# A minibinder meets a four helix bundle, one swap at a time

The starting design is a 64-residue minibinder with three helices. It lays its second and third helices across the target, a four helix bundle protein from the Microgenomates group, while the end of its first helix and the following loop cover one edge of the site.

Target sequence: MNSFDKLKAWQEAHKLVVMIYKVTTSFPKHEMYRLTDQLCRSASSIAAILVEGNSRGSRKEYIHFVFQARASLEELKYHLLLAKDLGYLDESLYNKLMAQVDLVGKLINGLLRYLKSSRNVQYPKSNI

Starting binder: MSEEERRRAEHDRELERLAARIERLLRRRGDPRPEELARVLLRSFRAFHAEGVAAAREIVEVLR

Predicted complex (target, then binder):
């Protein structure tokens, strides 16, 4: 399939952003400069990268940005675990957040597969 | 001819208003870089026009 549902992928990443802003509202205010800031920035960056599309030059550059989104997702996972270990998230809320993280991770991997497949097809067409 | 352009311009204007509101709400919450966070969010919202407006409103409700 030569299509990827960018809208759906972005919507799931946006849901994660909403969840992060909701839960960090109750964190101690001194975390605003550390843990809360890191969580909010990581989540927002993932959503922004998913819309990067063709506006950023070549497909090869886009693939590299999407790899950066995966790295941001792993950073987000670590900070969520830290929030749980510090007592800011109970187990139930942590598990709900991690389920959404896993879904977004699957969508990022799907985007990478789509971009790599489309790149391979395009070279043969340009020689005709 | 200009109907689609008018609709997109309307969404863009609404997003600018919502982004300014998000920035103020983030500043009230104490976020250290409210302008930067609002700009990152706006970039994703602008890509999806009407769905982006709905998403921006959702963030406003969370931060209120």

Every structure and outcome here is a computed prediction, and none has been checked by experiment.

At one end, binder F45, F48 and A55 gather around target W10. Binder E58, I59 and V62 follow a stripe formed by target H14, V18 and Y21. At the other end, binder R29 hydrogen-bonds to target T24, and the binder's loop sits by target M32, D37 and R41. Each mutant is made from the best design so far, the working design, and compared with it.

## Around the target's W10

Binder F48 rests against target K6, L7, W10 and V51. Does predicted binding get better or worse with F to Y at position 48? Most likely neither, so F stays. Tyrosine holds on to target L7 and W10 while letting go of K6 and V51, which suggests that either ring can supply the packing that matters.

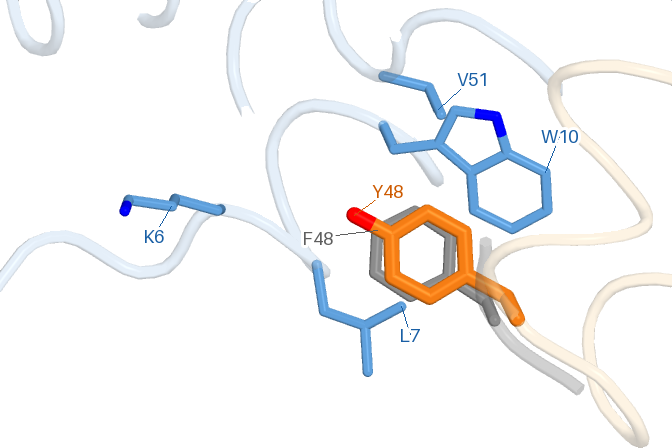
F to Y at position 48, with the old side chain gray, the new one orange, and target K6, L7, W10 and V51 blue. Each close-up shows one of several predicted models, with close polar atoms joined by dashes; the discussion ignores those that don't recur across predictions.

Suppose A to M at position 47 is introduced, where the alanine touches target V51. What happens to binding? Very little change is predicted, and the swap is set aside. Methionine meets the same valine, so its length finds no new partner. Binder R43 gains a salt bridge to target E52, with no evident payoff.

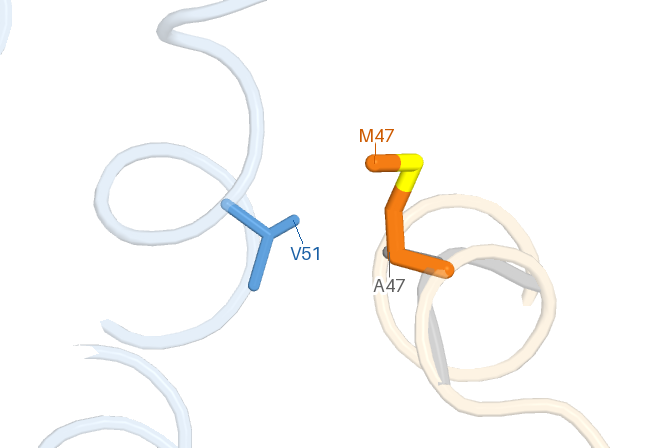
A to M at position 47, beside target V51.

Binder G52 only grazes target W10. Would G to K at position 52 be an upgrade? No, the prediction is a severe downgrade, and glycine stays. The mutant has no reliable placement on the target. A plausible reason is that the helices approach too closely here to admit a long side chain.

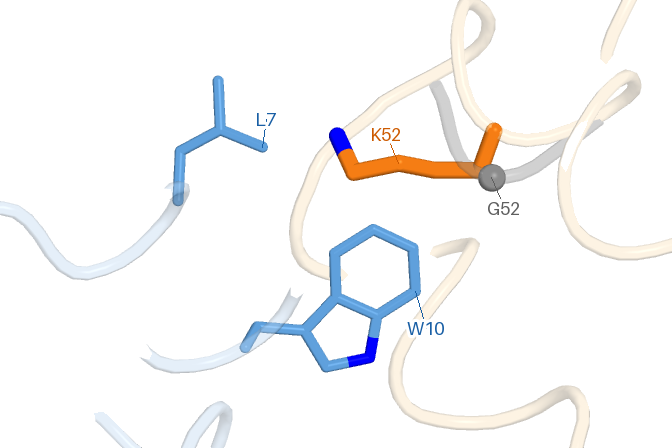
G to K at position 52, laid onto the earlier design's pose beside target L7 and W10.

## Along the binder's third helix

Binder E58 hydrogen-bonds to target H14 and leans on V18. In what direction, if any, does E to L at position 58 move predicted binding? Downward, so it is dropped. Leucine barely reaches either residue, and binder F48 loses target K6. The hydrogen bond, which leucine's side chain cannot make, is probably missed.

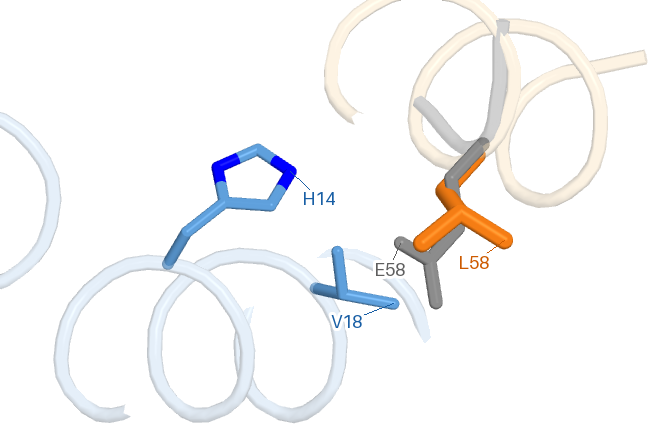
E to L at position 58, with target H14 and V18.

Binder E51 brushes target L7, W10 and Q11. Can a mutant with E to Q at position 51 out-bind the working design? No, they are predicted to tie, and E remains. Glutamine settles against target L7 and hydrogen-bonds to Q11, but binder F48 slips off target K6. The gains and the loss may cancel.

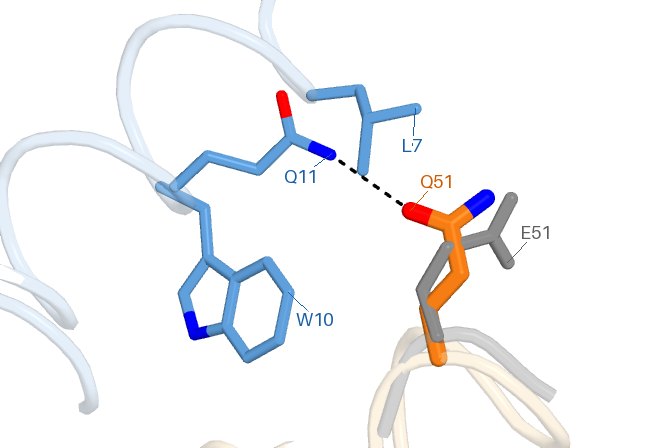
E to Q at position 51, with target L7, W10 and Q11.

Binder V62 sits against target Y21 and K22. Would V to Q at position 62 be worth keeping? No, modelled binding declines. Glutamine touches target V18 and K22 but leaves Y21, whose ring probably prefers a compact, nonpolar neighbour. The bridge from binder R43 to target E52 appears again without rescuing the mutant.

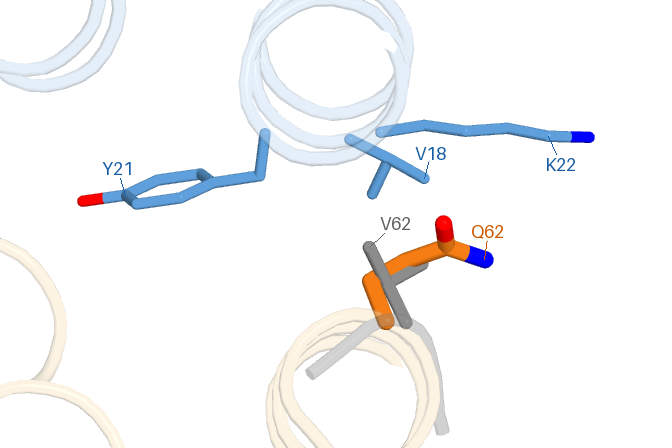
V to Q at position 62, with target V18, Y21 and K22.

## The middle of the site and the loop

Binder V40 contacts target S44, and binder L63 contacts target Y21. Does predicted binding get worse or better with V to I at position 40 plus L to K at position 63? Far worse, most likely, and neither is kept. No dependable bound arrangement emerges. Isoleucine may crowd the centre, or lysine may spoil a nonpolar contact, but the pair cannot tell us which.

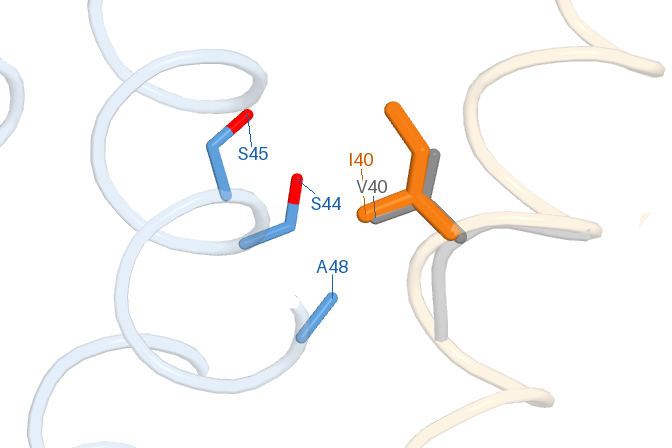
V to I at position 40, facing target S44, S45 and A48.

Suppose the loop takes D to E at position 31, where aspartate skims target M32. What becomes of binding? Little change is expected, so D stays. Glutamate reaches a salt bridge with target R41 but also nears the negative target D37, so attraction may offset repulsion. Meanwhile, binder R29 trades packing against target Y21 for a hydrogen bond to T25.

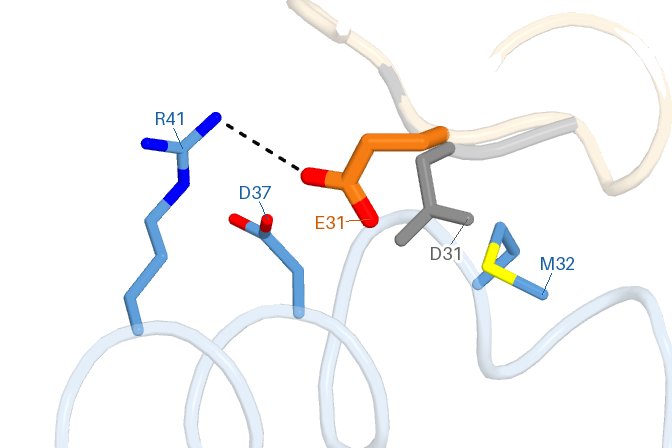
D to E at position 31, with target M32, D37 and R41.

## The target's aromatic residues, W10 and Y21

Binder G52 still makes only glancing contact with target W10. Is G to M at position 52 an upgrade? No, it is a large predicted downgrade and is discarded. The mutant finds no convincing way to dock. Since neutral methionine fares like charged lysine, size is the likelier problem.

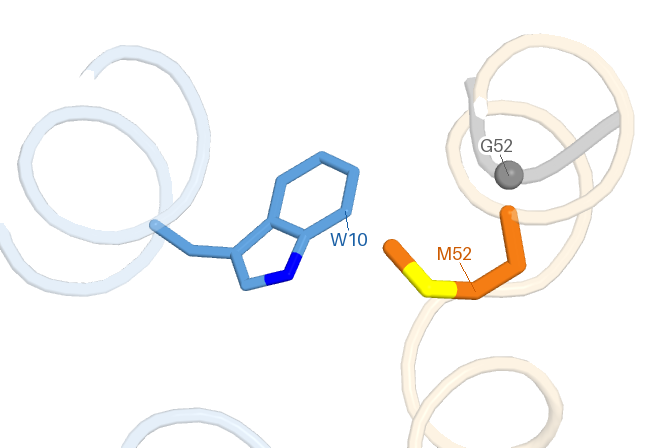
G to M at position 52, next to target W10.

Binder L26 lightly touches target Y21, as binder E51 does target L7, W10 and Q11. Which way do L to Y at position 26 and E to L at position 51 move binding? Sharply downward in the prediction, so both are dropped. The complex is too uncertain for its contacts to explain the loss or single out either swap.

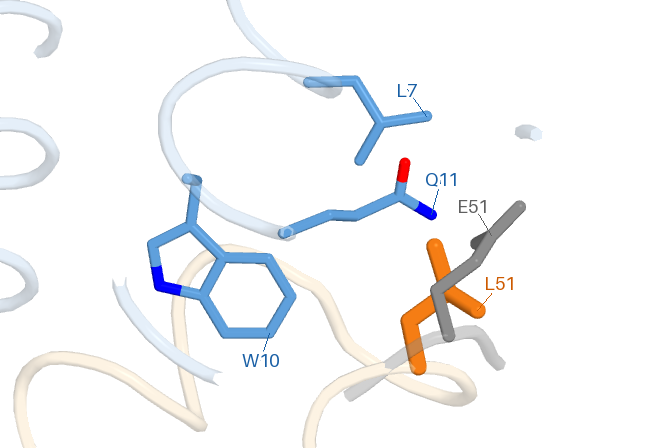
E to L at position 51, with target L7, W10 and Q11.

Binder F48 covers target K6, L7, W10 and V51, while binder V62 meets target Y21 and K22. Can F to W at position 48 with V to I at position 62 beat the working design? No, it is predicted to fall short, and neither swap stays. Both larger residues keep their partners, and isoleucine adds target V18. However, binder R29 loses target Y21 and T24, and binder A55 loses its backbone hydrogen bond to target H14. The added bulk may shift the whole binder.

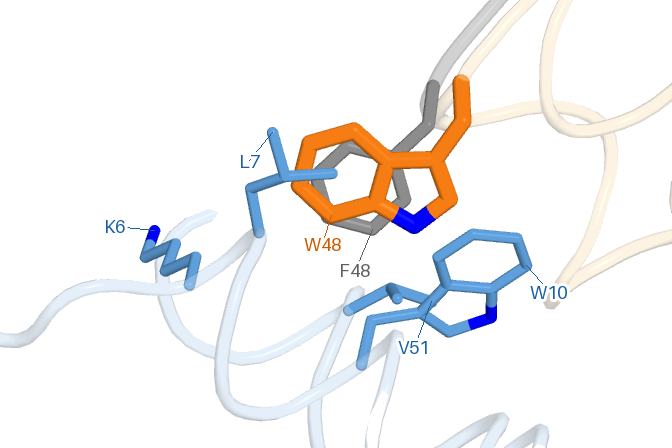
F to W at position 48, among target K6, L7, W10 and V51.

## From the target's D37 and R41 across to W10

Binder A19 has no steady target contact, and binder R33 lies near target R41. Would A to G at position 19 with R to H at position 33 be worth keeping? Yes, predicted binding improves, and both join the working design. Histidine lies against target R41, and binder L41 gains target Y21, though binder E58 leaves target V18. Relief of repulsion between two arginines is a plausible cause, but neither swap is tested alone.

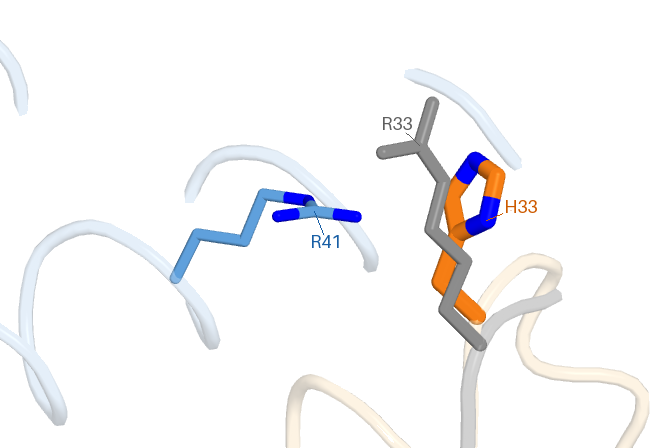
R to H at position 33, beside target R41.

In this new background, binder F48 still touches target K6, L7, W10 and V51. With F to Y at position 48, does predicted binding now get stronger or weaker? Most likely neither, and F is retained. Tyrosine gives up only target K6, again suggesting that this contact is dispensable.

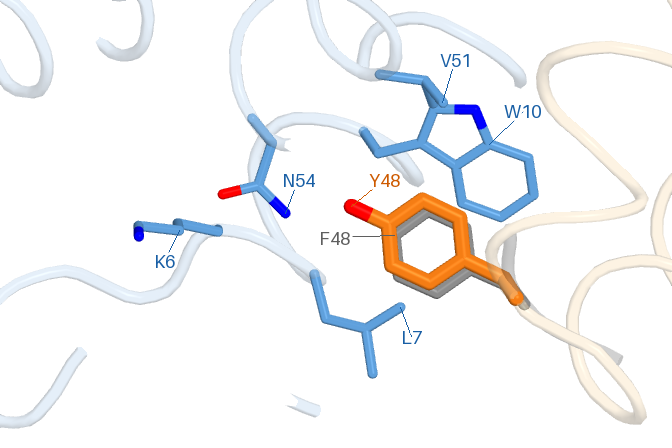
F to Y at position 48, with target K6, L7, W10, V51 and N54.

Binder L37 now scarcely reaches target Y21 and R41. Suppose L to K at position 37 is introduced: what happens to binding? It is expected to improve, and the swap is carried forward. Lysine lies along target D37 and C40 and forms a salt bridge with that aspartate, while binder L63 picks up target Y21. A complementary charge seems to suit this polar patch better than an underused leucine, even though binder D31 also draws near target D37.

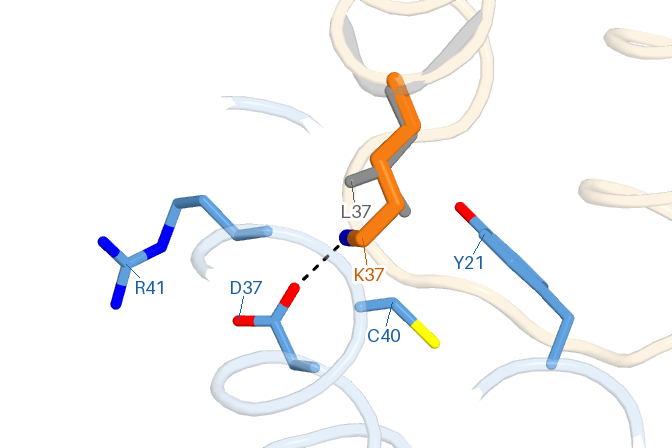
L to K at position 37, with target Y21, D37, C40 and R41.

## The first helix and the opposite end of the site

Binder R29 contacts target Y21 and M32 and hydrogen-bonds to T24, while binder E58 hydrogen-bonds to target H14. Would R to K at position 29 plus E to R at position 58 be an upgrade? No, a steep downgrade is predicted, and both are rejected. Lysine merely brushes target M32, and arginine grazes target H14 and V18. Binder L26 and E51 lose packing too. Giving up hydrogen bonds in both places probably matters, though each swap's share is unknown.

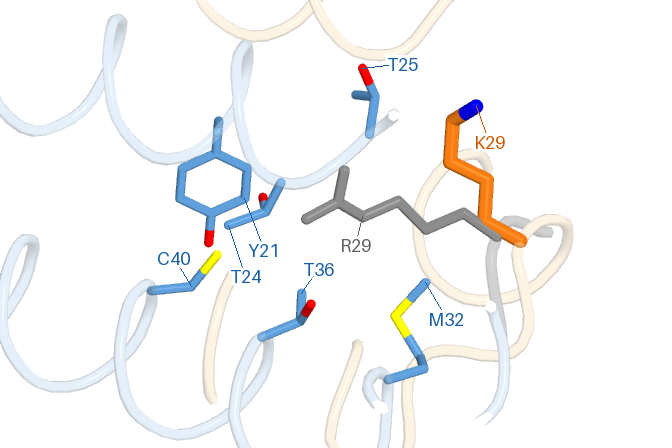
R to K at position 29, near target Y21, T24, T25 and M32.

Binder L26 now rests on target Y21, and binder F48 on target K6, L7, W10 and V51. Where do L to I at position 26 and F to Y at position 48 send predicted binding? Upward, and both enter the working design. Isoleucine keeps target Y21, and tyrosine keeps target L7, W10 and V51. Binder R29 leaves target M32 and gains a hydrogen bond to the backbone of target Y21, while binder D31 moves away from target D37. Tyrosine's earlier ties hint at a role for isoleucine, but the benefit may need both.

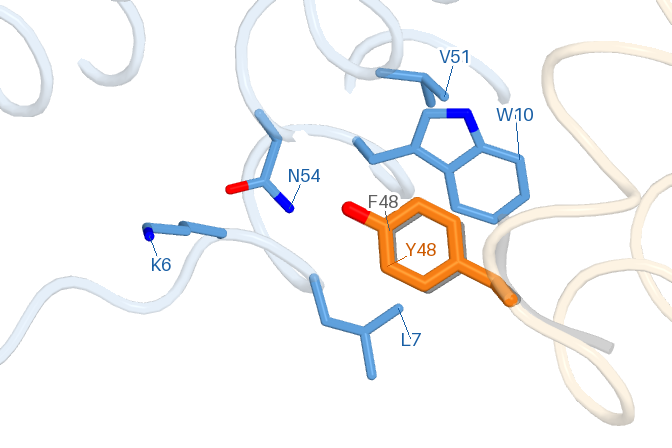
F to Y at position 48, surrounded by target K6, L7, W10, V51 and N54.

## The target's T24 and T25, and the central helices

Binder D31 sits against target M32. Can D to K at position 31 outdo the working design? No, its computed binding falls short, so D stays. Lysine reaches target Y21 and C40 and hydrogen-bonds to T24 and T25, but binder R29 loses its hold on target Y21 and T24. Unlike the earlier glutamate, lysine appears to compete for a site that arginine fills better.

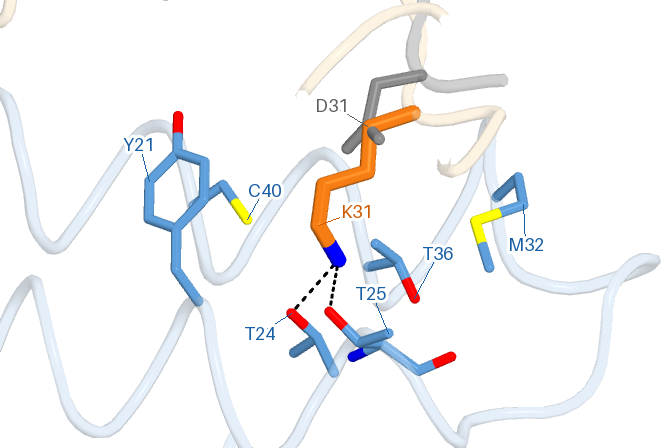
D to K at position 31, with target Y21, T24, T25, M32 and C40.

Binder R29 hydrogen-bonds to target T24, T25 and the Y21 backbone. Binder S44 hydrogen-bonds to target W10 and touches V51. Would R to E at position 29 with S to E at position 44 be worth adopting? No, predicted binding drops heavily, leaving no trustworthy placement. Glutamate cannot donate arginine's hydrogen bonds, and it may be too large and charged for serine's niche. Either could be responsible.

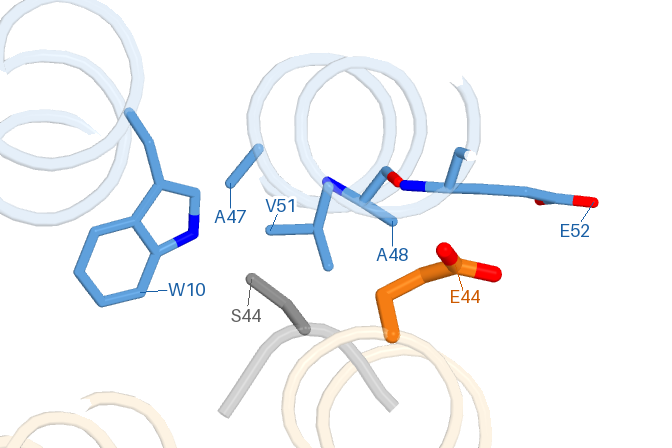
S to E at position 44, facing target W10, A47, A48, V51 and E52.

Binder R29 has that same network, and binder I59 lies against target H14 and V18. Does modelled binding get better or worse with R to N at position 29 and I to K at position 59? Much worse, most likely, and neither is kept. The bound position is again uncertain. Asparagine may be too short for the network, and lysine may bury a charge, but their effects cannot be separated.

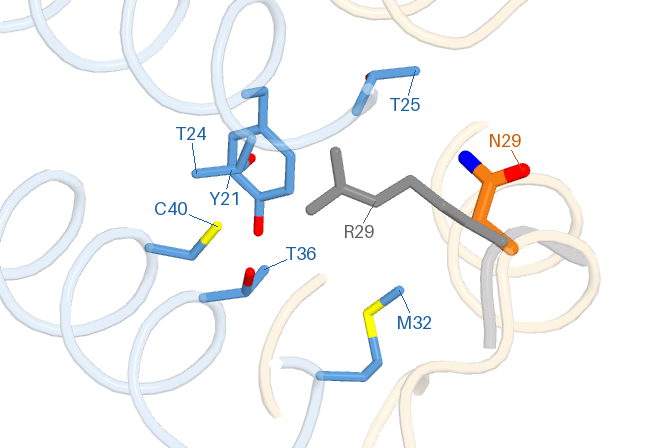
R to N at position 29, laid onto the earlier design's pose near target Y21, T24, T25 and M32.

## What this target wants from a binder

The best design carries A to G at position 19, L to I at 26, R to H at 33, L to K at 37 and F to Y at 48. It is predicted to bind far better than the start, with a confidently modelled interface.

Final binder: MSEEERRRAEHDRELERLGARIERLIRRRGDPHPEEKARVLLRSFRAYHAEGVAAAREIVEVLR

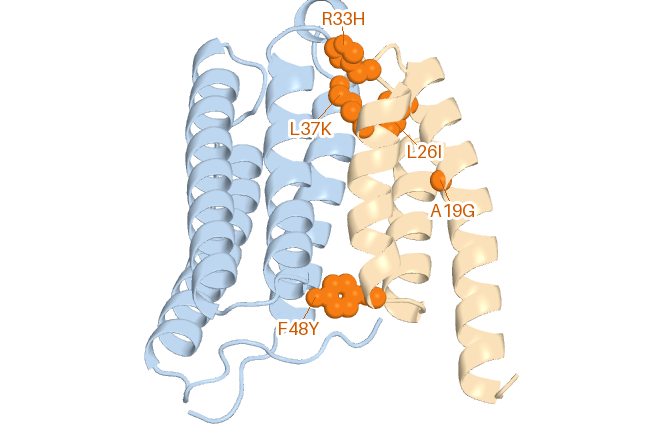
The whole final complex, with the target pale blue, the binder pale orange and the side chains that differ from the start as orange spheres.

Around target W10, the predictions favor a close fit: phenylalanine or tyrosine at binder position 48, glycine at 52, and probably a small hydrogen-bonding residue at 44. Binder F45 and A55 also line this patch, though neither is varied. Along target H14, V18 and Y21, the predictions favor a hydrogen-bonding glutamate at binder position 58 and compact nonpolar side chains at 62 and, less certainly, 59.

At the polar end, they favor lysine at binder position 37 opposite target D37. Target R41 ends up hydrogen-bonded to binder H33 and salt-bridged to binder E36. Arginine at binder position 29 appears to anchor target Y21, T24 and T25, with binder I26 alongside, although the evidence for positions 26, 29 and 33 comes from paired swaps.

The predictions argue against long side chains at binder position 52, leucine at 58, glutamine at 62, and a lysine at 31 that displaces its neighbour. On this surface, a new contact seems worth having only when the key hydrogen bonds to target H14 and T24 survive it.